# Tuning an antibody Fv against a lupin phytocyanin domain

The target, a phytocyanin domain-containing protein from Lupinus: MVASMLFSMLVFYLKMVHAETYTVGDERGWTYNLAGWTEGKHFKIGDRVVFKYDPRKYDVVVIIGNKKAYDECITPAETVVYNTGNDEFLLSGGVNYFISNIPGQCEAGLKLAIETE

The starting antibody Fv: VH: DVQLQESGPSLVKPSQTLSLTCSVTGDSDELDVWSWIRKFPGNRLEYMGYVAIGGVTRYNPSLKSRISITRDTSKNQYYLDLNSVTTEDTATYYCANNLGGYWGQGTLVTVSA VL: DIVLTQSPATLSVTPGNSVSLSCRASQSVSNSLHWYQQKSHESPRLLIKFASSLLSGIPSRFSGSGSGTDFTLSINSVETEDFGMYFCQQDNNNQVTFGGGTKLEIK

Computed backbone of the complex, before any changes:
């Protein structure tokens, strides 16, 4: 009982210590054609991604595990739209899809898929 | 600074194609979506559609079979073609990047025999 | 289709008084609701983006609130230059629709 609880607490602590924070697009920020930015990165559940941009120009939504909505640039009903210019998301398991909800932007290439290992 | 200006006929006969031009001046690199919006008599606004960077278009379903929006980047212009017009298409037509806050002055088009 | 219902259709106010204009969506649009002013013989003027974000150059007497389905545009101490039409617009679910408008007129 006690040893199992201590092991679980240690595993949780190690996951928290090893979490990474990524600024999407690095110095470019959230903008068009970022698919290449993910190359060489190893995203894990609980890593944080930060979307930086001019909030007068862009927004961002996340679509967990819905490839059809991502490919078709559809924001599902009741999806929360973020527009702070500095939006943070914890990565979930599977593929985390990010698109712009502003008409035309996702179709023009303002989208990004981030798969956790 | 970006400026938009509509041009085209002010009178079109029923069954013809309404063709309008939006001329864009200033730093057009700020625009990523080129939209057309119209205002009917009685102050009802309707979003007609857009063309985005890369050439992808999306149209209001009510106009889908009649509308075409295109862009000529070499002339810094984009265009509205609306086929088979009726008197119900009488409106003031605006070119815009509406969420950027850039609007043309609007042009009244009357559809009348 | 997402329908935006604006109320009241006409609002008469004496300059100096404050008003609130309502926009109600037929389904949630999150914060993707924007407000425009249009005066006679002018193009629409974007006032507020994303429910509450005031555009640069818009007087601070304008403010917006709401999320989901119920949104409000407020004008503190209406000035004579504020009279005209006000429209809400949403762009959620790859659809762009406008409300029917509220006419703000002098009492």

Heavy-chain residues carry the prefix H:, light-chain residues L:, and target residues none. Numbering is sequential along each chain.

The site is mostly loops, with a short helical stretch containing Gln105, Glu107 and Ala108. The heavy chain gathers around target residues 102 to 107 and reaches Tyr32, while the light chain meets Asp59, Cys73, Val81, Asn83, Asn101 and Pro103.

Structures and effects on binding are all computed, not measured, and reflect how a structure prediction model judges the interface. Each trial modifies the current lead, initially the starting design, and is compared with it.

## Trial 1: phenylalanine in place of H:Asp32, leucine in place of H:Val33

Problem: What do larger, nonpolar side chains do in CDR-H1?

Solution: The variant is far less likely to bind, by the model, which finds no reliable placement for it. H:Asp32 hydrogen-bonds to Tyr32 and Gln105, and H:Val33 rests against Gly104. Phenylalanine cannot make those bonds and leucine may crowd the glycine, but either change could be responsible.

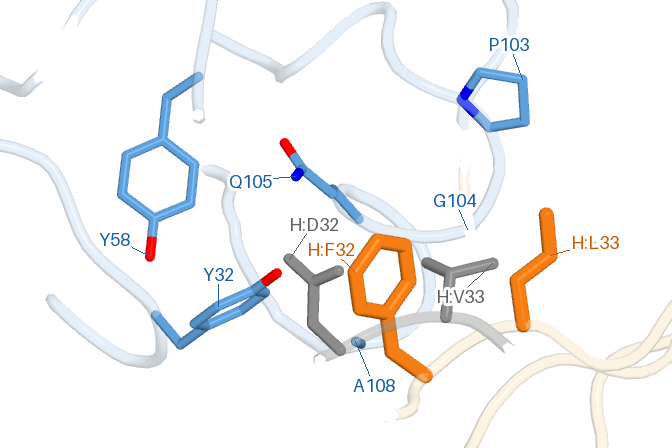
Phenylalanine at H:32 and leucine at H:33 near Tyr32, Gly104 and Gln105, with old side chains gray, new ones orange and target residues blue. Dashes in these pictures mark polar contacts in a single prediction; the discussion ignores those that don't recur across predictions.

## Trial 2: tyrosine in place of H:Arg58, leucine in place of L:Asn31

Problem: How does the design respond to these changes in CDR-H2 and CDR-L1?

Solution: Predicted binding becomes far less likely, and the pose is uncertain. H:Arg58 only grazes Glu107, while L:Asn31 lies against Val81 and hydrogen-bonds to its backbone. The pair removes a positive charge near an acid and an amide suited to exposed backbone; either loss may matter.

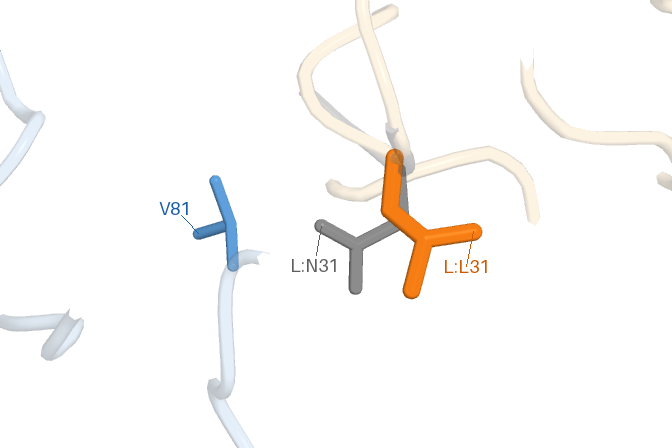
Leucine at L:31 beside Val81, with the variant laid onto the earlier design's pose.

## Trial 3: phenylalanine in place of H:Val56, glutamate in place of L:Asn31

Problem: What follows from a ring in CDR-H2 and an acid in CDR-L1?

Solution: The model rates binding far less likely and settles on no pose. H:Val56 sits against Glu107, where a ring may not fit. Glutamate, like leucine, cannot donate a side-chain hydrogen bond to the Val81 backbone, though neither L:31 change is tested alone.

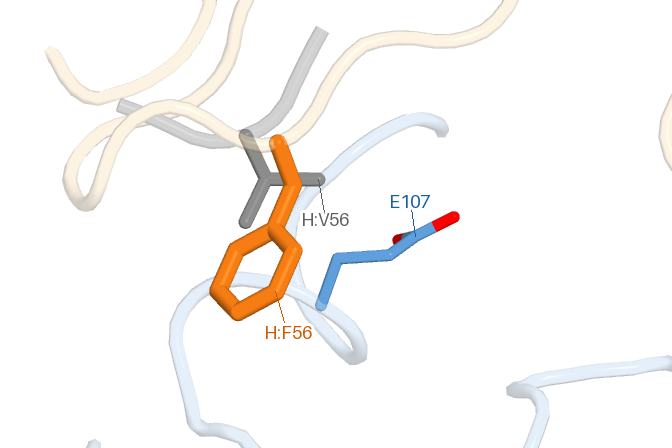
Phenylalanine at H:56 beside Glu107.

## Trial 4: tryptophan in place of H:Ile53, phenylalanine in place of L:Asn94

Problem: How do aromatic rings fare in CDR-H2 and CDR-L3?

Solution: This pair is far less likely to bind, by the model, and cannot be positioned with confidence. H:Ile53 merely brushes Ala108, whereas L:Asn94 hydrogen-bonds to the Cys73 backbone. Losing that bond or adding bulk at either position could explain the result.

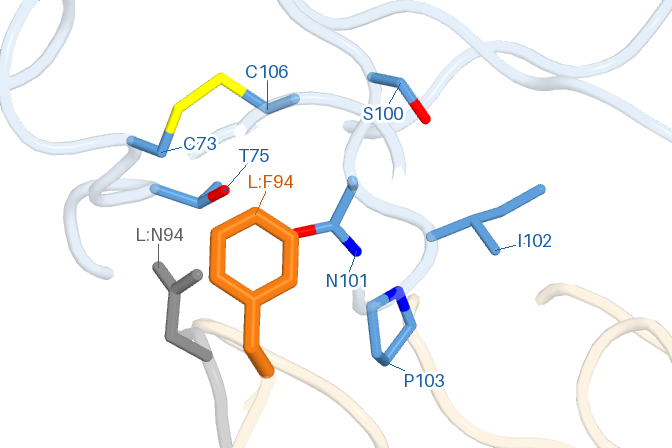
Phenylalanine at L:94 near Cys73, Thr75, Asn101 and Pro103.

## Trial 5: proline in place of L:Ser30

Problem: What does a rigid residue do in CDR-L1?

Solution: The modelled chance of binding stays about level, so the current lead stands. Serine lightly touches Thr79, Val80 and Val81; proline nestles against Glu78 and Thr79. The position seems to tolerate a compact ring without profiting from it.

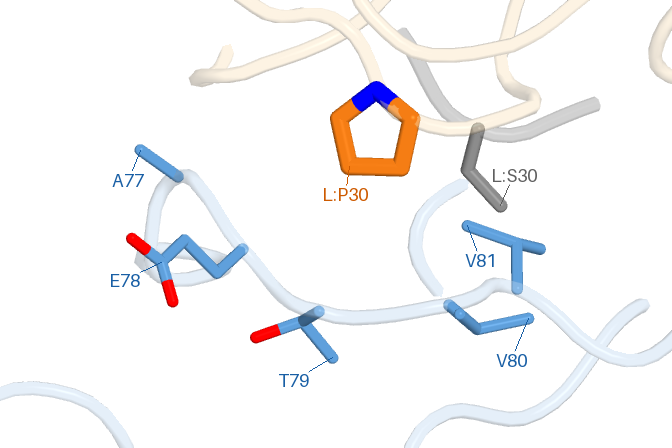
Proline at L:30 beside the target loop from Ala77 to Val81.

## Trial 6: aspartate in place of L:Asn94

Problem: Does it matter whether this CDR-L3 residue is an amide or an acid?

Solution: With the acid, the model finds binding far less likely and offers no dependable pose. Aspartate keeps asparagine's shape but cannot donate a side-chain hydrogen bond to the Cys73 backbone, and nearby Glu107 may repel it. Phenylalanine also lacks that donor, which suggests the amide is valuable here.

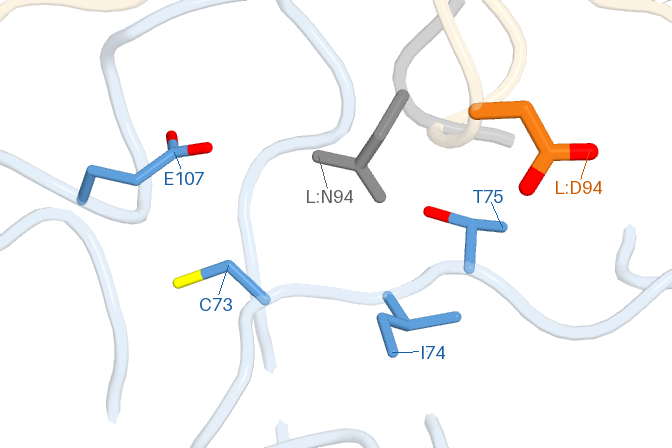
Aspartate at L:94 near Cys73, Ile74, Thr75 and Glu107.

## Trial 7: lysine in place of H:Tyr50

Problem: What happens when a CDR-H2 ring becomes a flexible, positive side chain?

Solution: Binding is predicted to be far less likely, with no trustworthy pose. H:Tyr50 covers Pro103 and Gly104 and hydrogen-bonds to Glu107 and the Gly104 backbone. Lysine could in principle pair with Glu107, but it lacks the flat face that probably suits this proline-glycine surface.

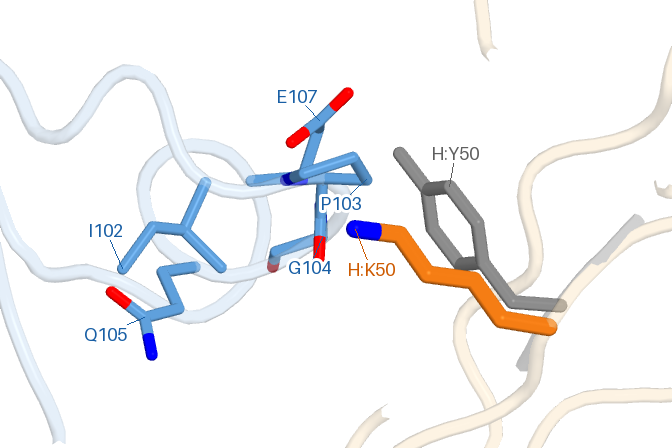
Lysine at H:50 near Pro103, Gly104 and Glu107, with the variant laid onto the earlier design's pose.

## Trial 8: glutamate in place of H:Tyr50, histidine in place of L:Ser32

Problem: What about an acid at H:50, together with a ring in CDR-L1?

Solution: The design is far less likely to bind, by the model, and its placement is unresolved. Both charges now fare badly at H:50, consistent with a need for tyrosine's ring and hydroxyl. Histidine may also disturb the hydrogen bond from L:Ser32 to Asn101, but its share is unknown.

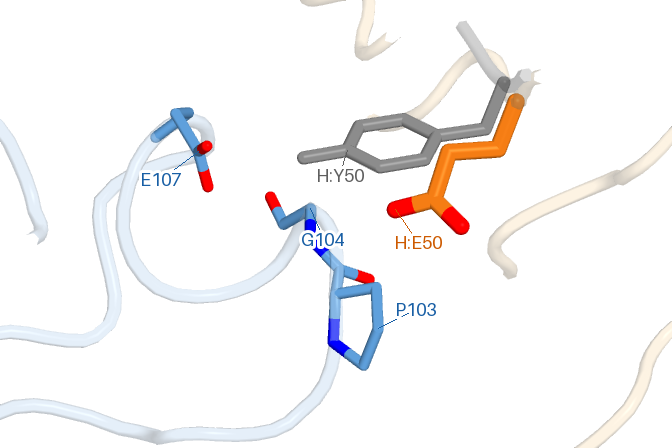
Glutamate at H:50 near Pro103, Gly104 and Glu107, with the variant laid onto the earlier design's pose.

## Trial 9: tyrosine in place of H:Arg58

Problem: What does this change from trial 2 do alone?

Solution: It leaves the design plainly less likely to bind, by the model. Tyrosine finds no lasting target contact, and Glu107 trades its hydrogen bond with H:Tyr50 for one with L:Asn94. Arginine's charge may help hold the glutamate in position despite their faint contact. The larger fall in trial 2 suggests that leucine at L:31 adds its own cost.

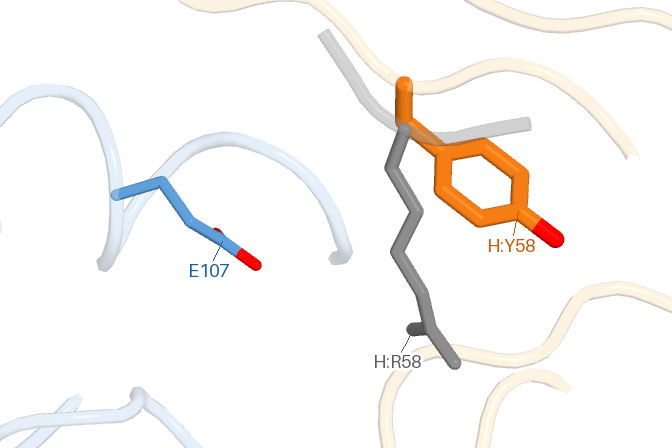
Tyrosine at H:58 near Glu107.

## Trial 10: threonine in place of L:Ser30, phenylalanine in place of L:Asn93

Problem: How do bulkier residues in CDR-L1 and CDR-L3 fare?

Solution: The computed likelihood of binding drops steeply, and no pose is convincing. L:Ser30 skims residues 79 to 81, and L:Asn93 skims Ile74, Thr75 and Asn101. Such faint contacts do not explain the result. Proline's tolerance at L:30 casts suspicion on the phenylalanine, without isolating it.

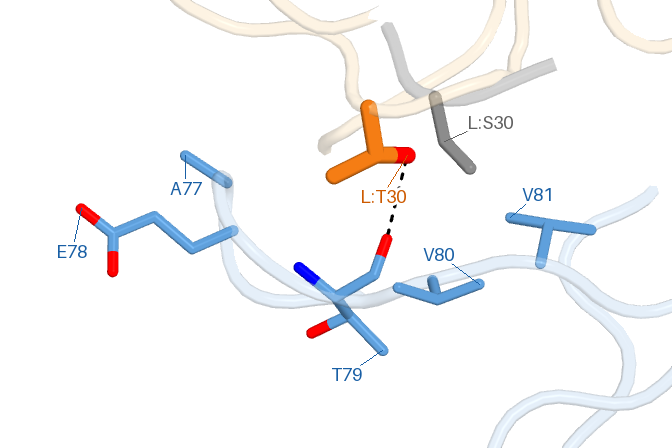
Threonine at L:30 beside the target loop from Ala77 to Val81.

## Trial 11: aspartate in place of L:Asn92

Problem: What does a negative charge do at this CDR-L3 position?

Solution: It makes predicted binding far less likely and leaves the pose in doubt. L:Asn92 only brushes Thr75 and Asn101, so lost contacts say little. An acid may be unwelcome facing a loop that presents backbone carbonyls and carries Glu78.

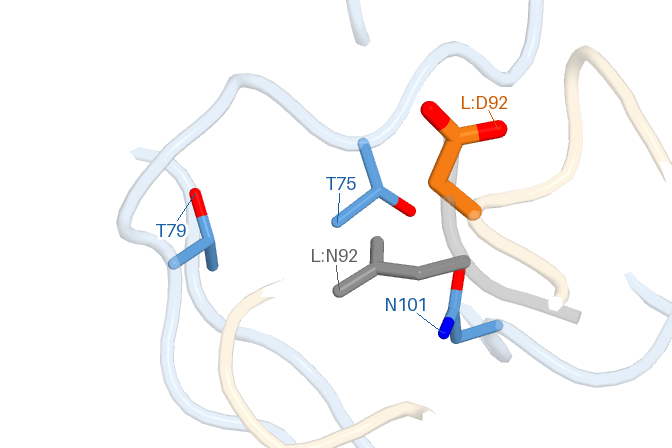
Aspartate at L:92 near Thr75, Thr79 and Asn101.

## Trial 12: phenylalanine in place of H:Leu99

Problem: What does a ring do in CDR-H3?

Solution: The variant is more likely to bind, by the model, and becomes the current lead. Leucine touches Ile102; phenylalanine keeps that contact and extends to Arg56, Lys57 and Tyr58. H:Tyr102 also gains a hydrogen bond to Arg56. The ring probably helps by bridging two target loops.

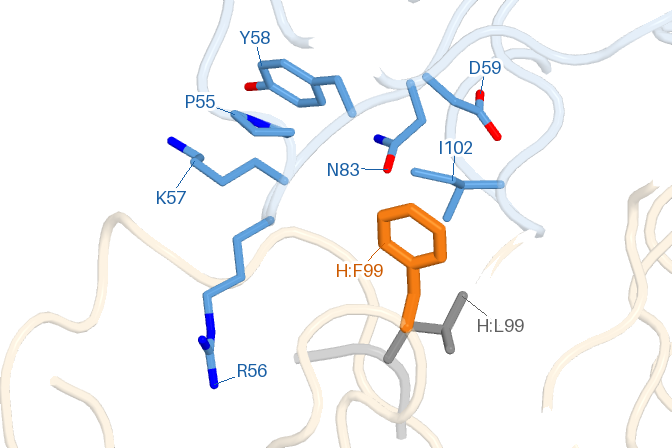
Phenylalanine at H:99 among Arg56, Lys57, Tyr58 and Ile102.

## Trial 13: histidine in place of H:Phe99, leucine in place of L:Phe50

Problem: What comes of a polar ring in CDR-H3 and a smaller side chain in CDR-L2?

Solution: The model finds binding more likely again, and both changes join the current lead. Histidine stays against Lys57 and Ile102 and hydrogen-bonds to Gln105 and the Lys57 backbone. Leucine keeps Val81 and Asn83 but leaves Asp59.

Hydrogen bonds are lost from H:Tyr102 to Arg56, from L:Asn93 to the Thr75 backbone and from L:Asn94 to the Gly104 backbone. A polar ring may suit this partly polar spot, but the gain belongs to the pair.

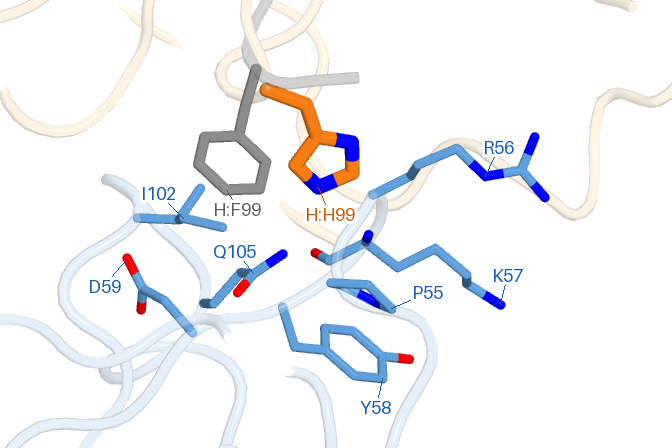
Histidine at H:99 near Lys57, Ile102 and Gln105.

## Trial 14: glycine in place of L:Ser30

Problem: What happens with no side chain at L:30?

Solution: The variant is about as likely to bind, by the model, and is not kept. In the current lead, serine touches Glu78 and bonds to the Thr79 backbone, while its own backbone bonds to that of Ala77. Glycine only grazes Glu78 and Thr79, so those contacts appear dispensable.

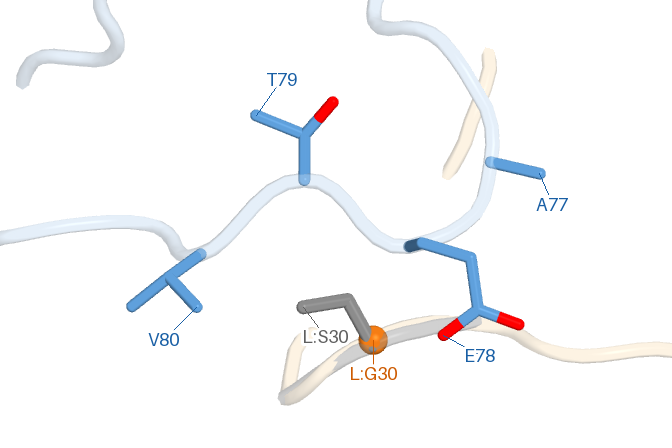
Glycine at L:30 beside Ala77, Glu78, Thr79 and Val80.

## Trial 15: tyrosine in place of H:Ala52, tyrosine in place of L:Asn94

Problem: How do tyrosines in CDR-H2 and CDR-L3 affect the design?

Solution: Modelled binding becomes far less likely. H:Ala52 fits against Gly104, but tyrosine meets Ala108 instead. L:Asn94, now only lightly touching residues 72 to 74 and Glu107, gives way to a ring that contacts Cys73 and residues 101 to 103 and bonds to the Ser100 backbone.

L:Asn93 regains its Thr75 bond, but H:Asp32 loses Gln105 and H:Val56 loses Glu107. The rings, singly or together, may push the heavy chain off its footing.

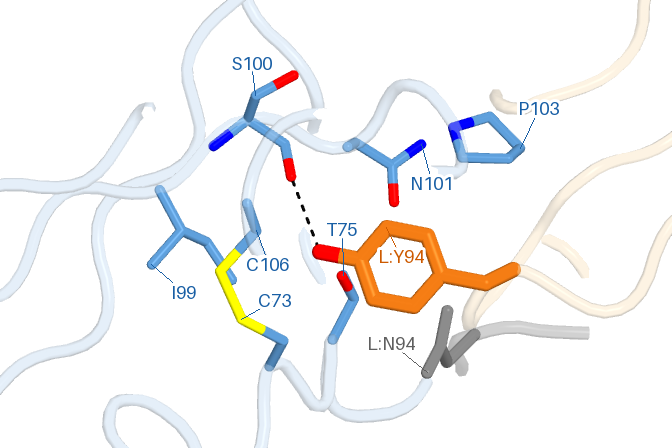
Tyrosine at L:94 near Cys73, Ser100, Asn101 and Pro103.

## Trial 16: alanine in place of L:Ser30, arginine in place of L:Asn92

Problem: What do a methyl group in CDR-L1 and a positive charge in CDR-L3 do together?

Solution: They make the design more likely to bind, by the model, and both are carried forward. Alanine keeps the Glu78 contact but drops serine's hydrogen bonds. Where asparagine skims residues 75 to 77 and Asn101, arginine lies along Thr75 and bonds to the Thr79 backbone. L:Asn93 now touches Ile74 and bonds to the Thr75 backbone, and L:Asn94 regains its Gly104 bond.

A long, positive donor plausibly suits the loop where aspartate fares badly, though arginine is not tested alone.

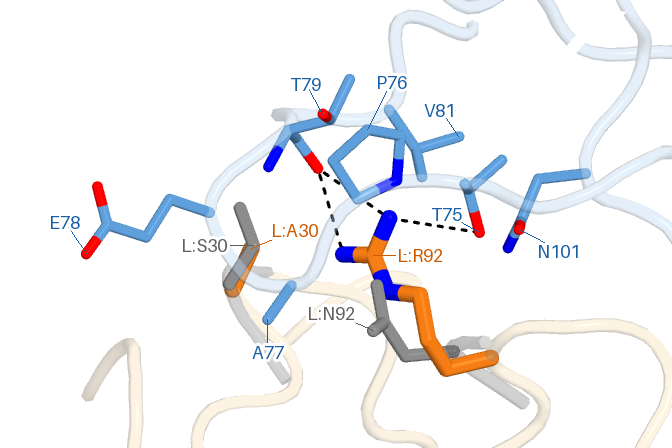
Arginine at L:92 and alanine at L:30 near Thr75, Glu78 and Thr79.

## The final design

The overall best comes from trial 16 and carries H:His99, L:Ala30, L:Leu50 and L:Arg92. By the model, it is far more likely to bind than the start, with a confident interface in which H:Arg58 forms a salt bridge with Glu107 and H:His99 bonds to the Arg56 backbone.

Its sequence: VH: DVQLQESGPSLVKPSQTLSLTCSVTGDSDELDVWSWIRKFPGNRLEYMGYVAIGGVTRYNPSLKSRISITRDTSKNQYYLDLNSVTTEDTATYYCANNHGGYWGQGTLVTVSA VL: DIVLTQSPATLSVTPGNSVSLSCRASQSVANSLHWYQQKSHESPRLLIKLASSLLSGIPSRFSGSGSGTDFTLSINSVETEDFGMYFCQQDRNNQVTFGGGTKLEIK

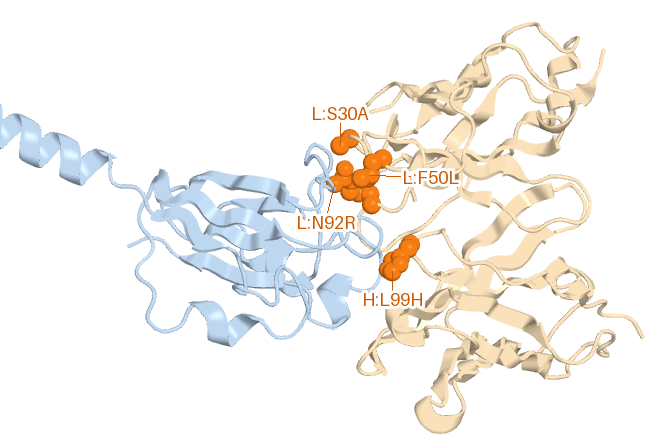
The final complex, with the target pale blue, the binder pale orange and side chains that differ from the start as orange spheres.

## What this target wants

The predictions favor tyrosine at H:50 over Pro103 and Gly104, with arginine at H:58 beside Glu107. They favor a ring at H:99 between Lys57 and Ile102, with histidine doing best when accompanied by leucine at L:50.

Along target residues 73 to 81, the favored side chains can donate hydrogen bonds to backbone: asparagine at L:31, L:93 and L:94, and arginine at L:92. L:30 is forgiving, accepting several compact residues.

The clearest things to avoid are acids at L:92 and L:94, lysine at H:50 and tyrosine at H:58. Paired changes also argue, less firmly, for keeping H:Asp32 and L:Ser32 and against adding bulk at H:33, H:52, H:53, H:56, L:93 or L:94.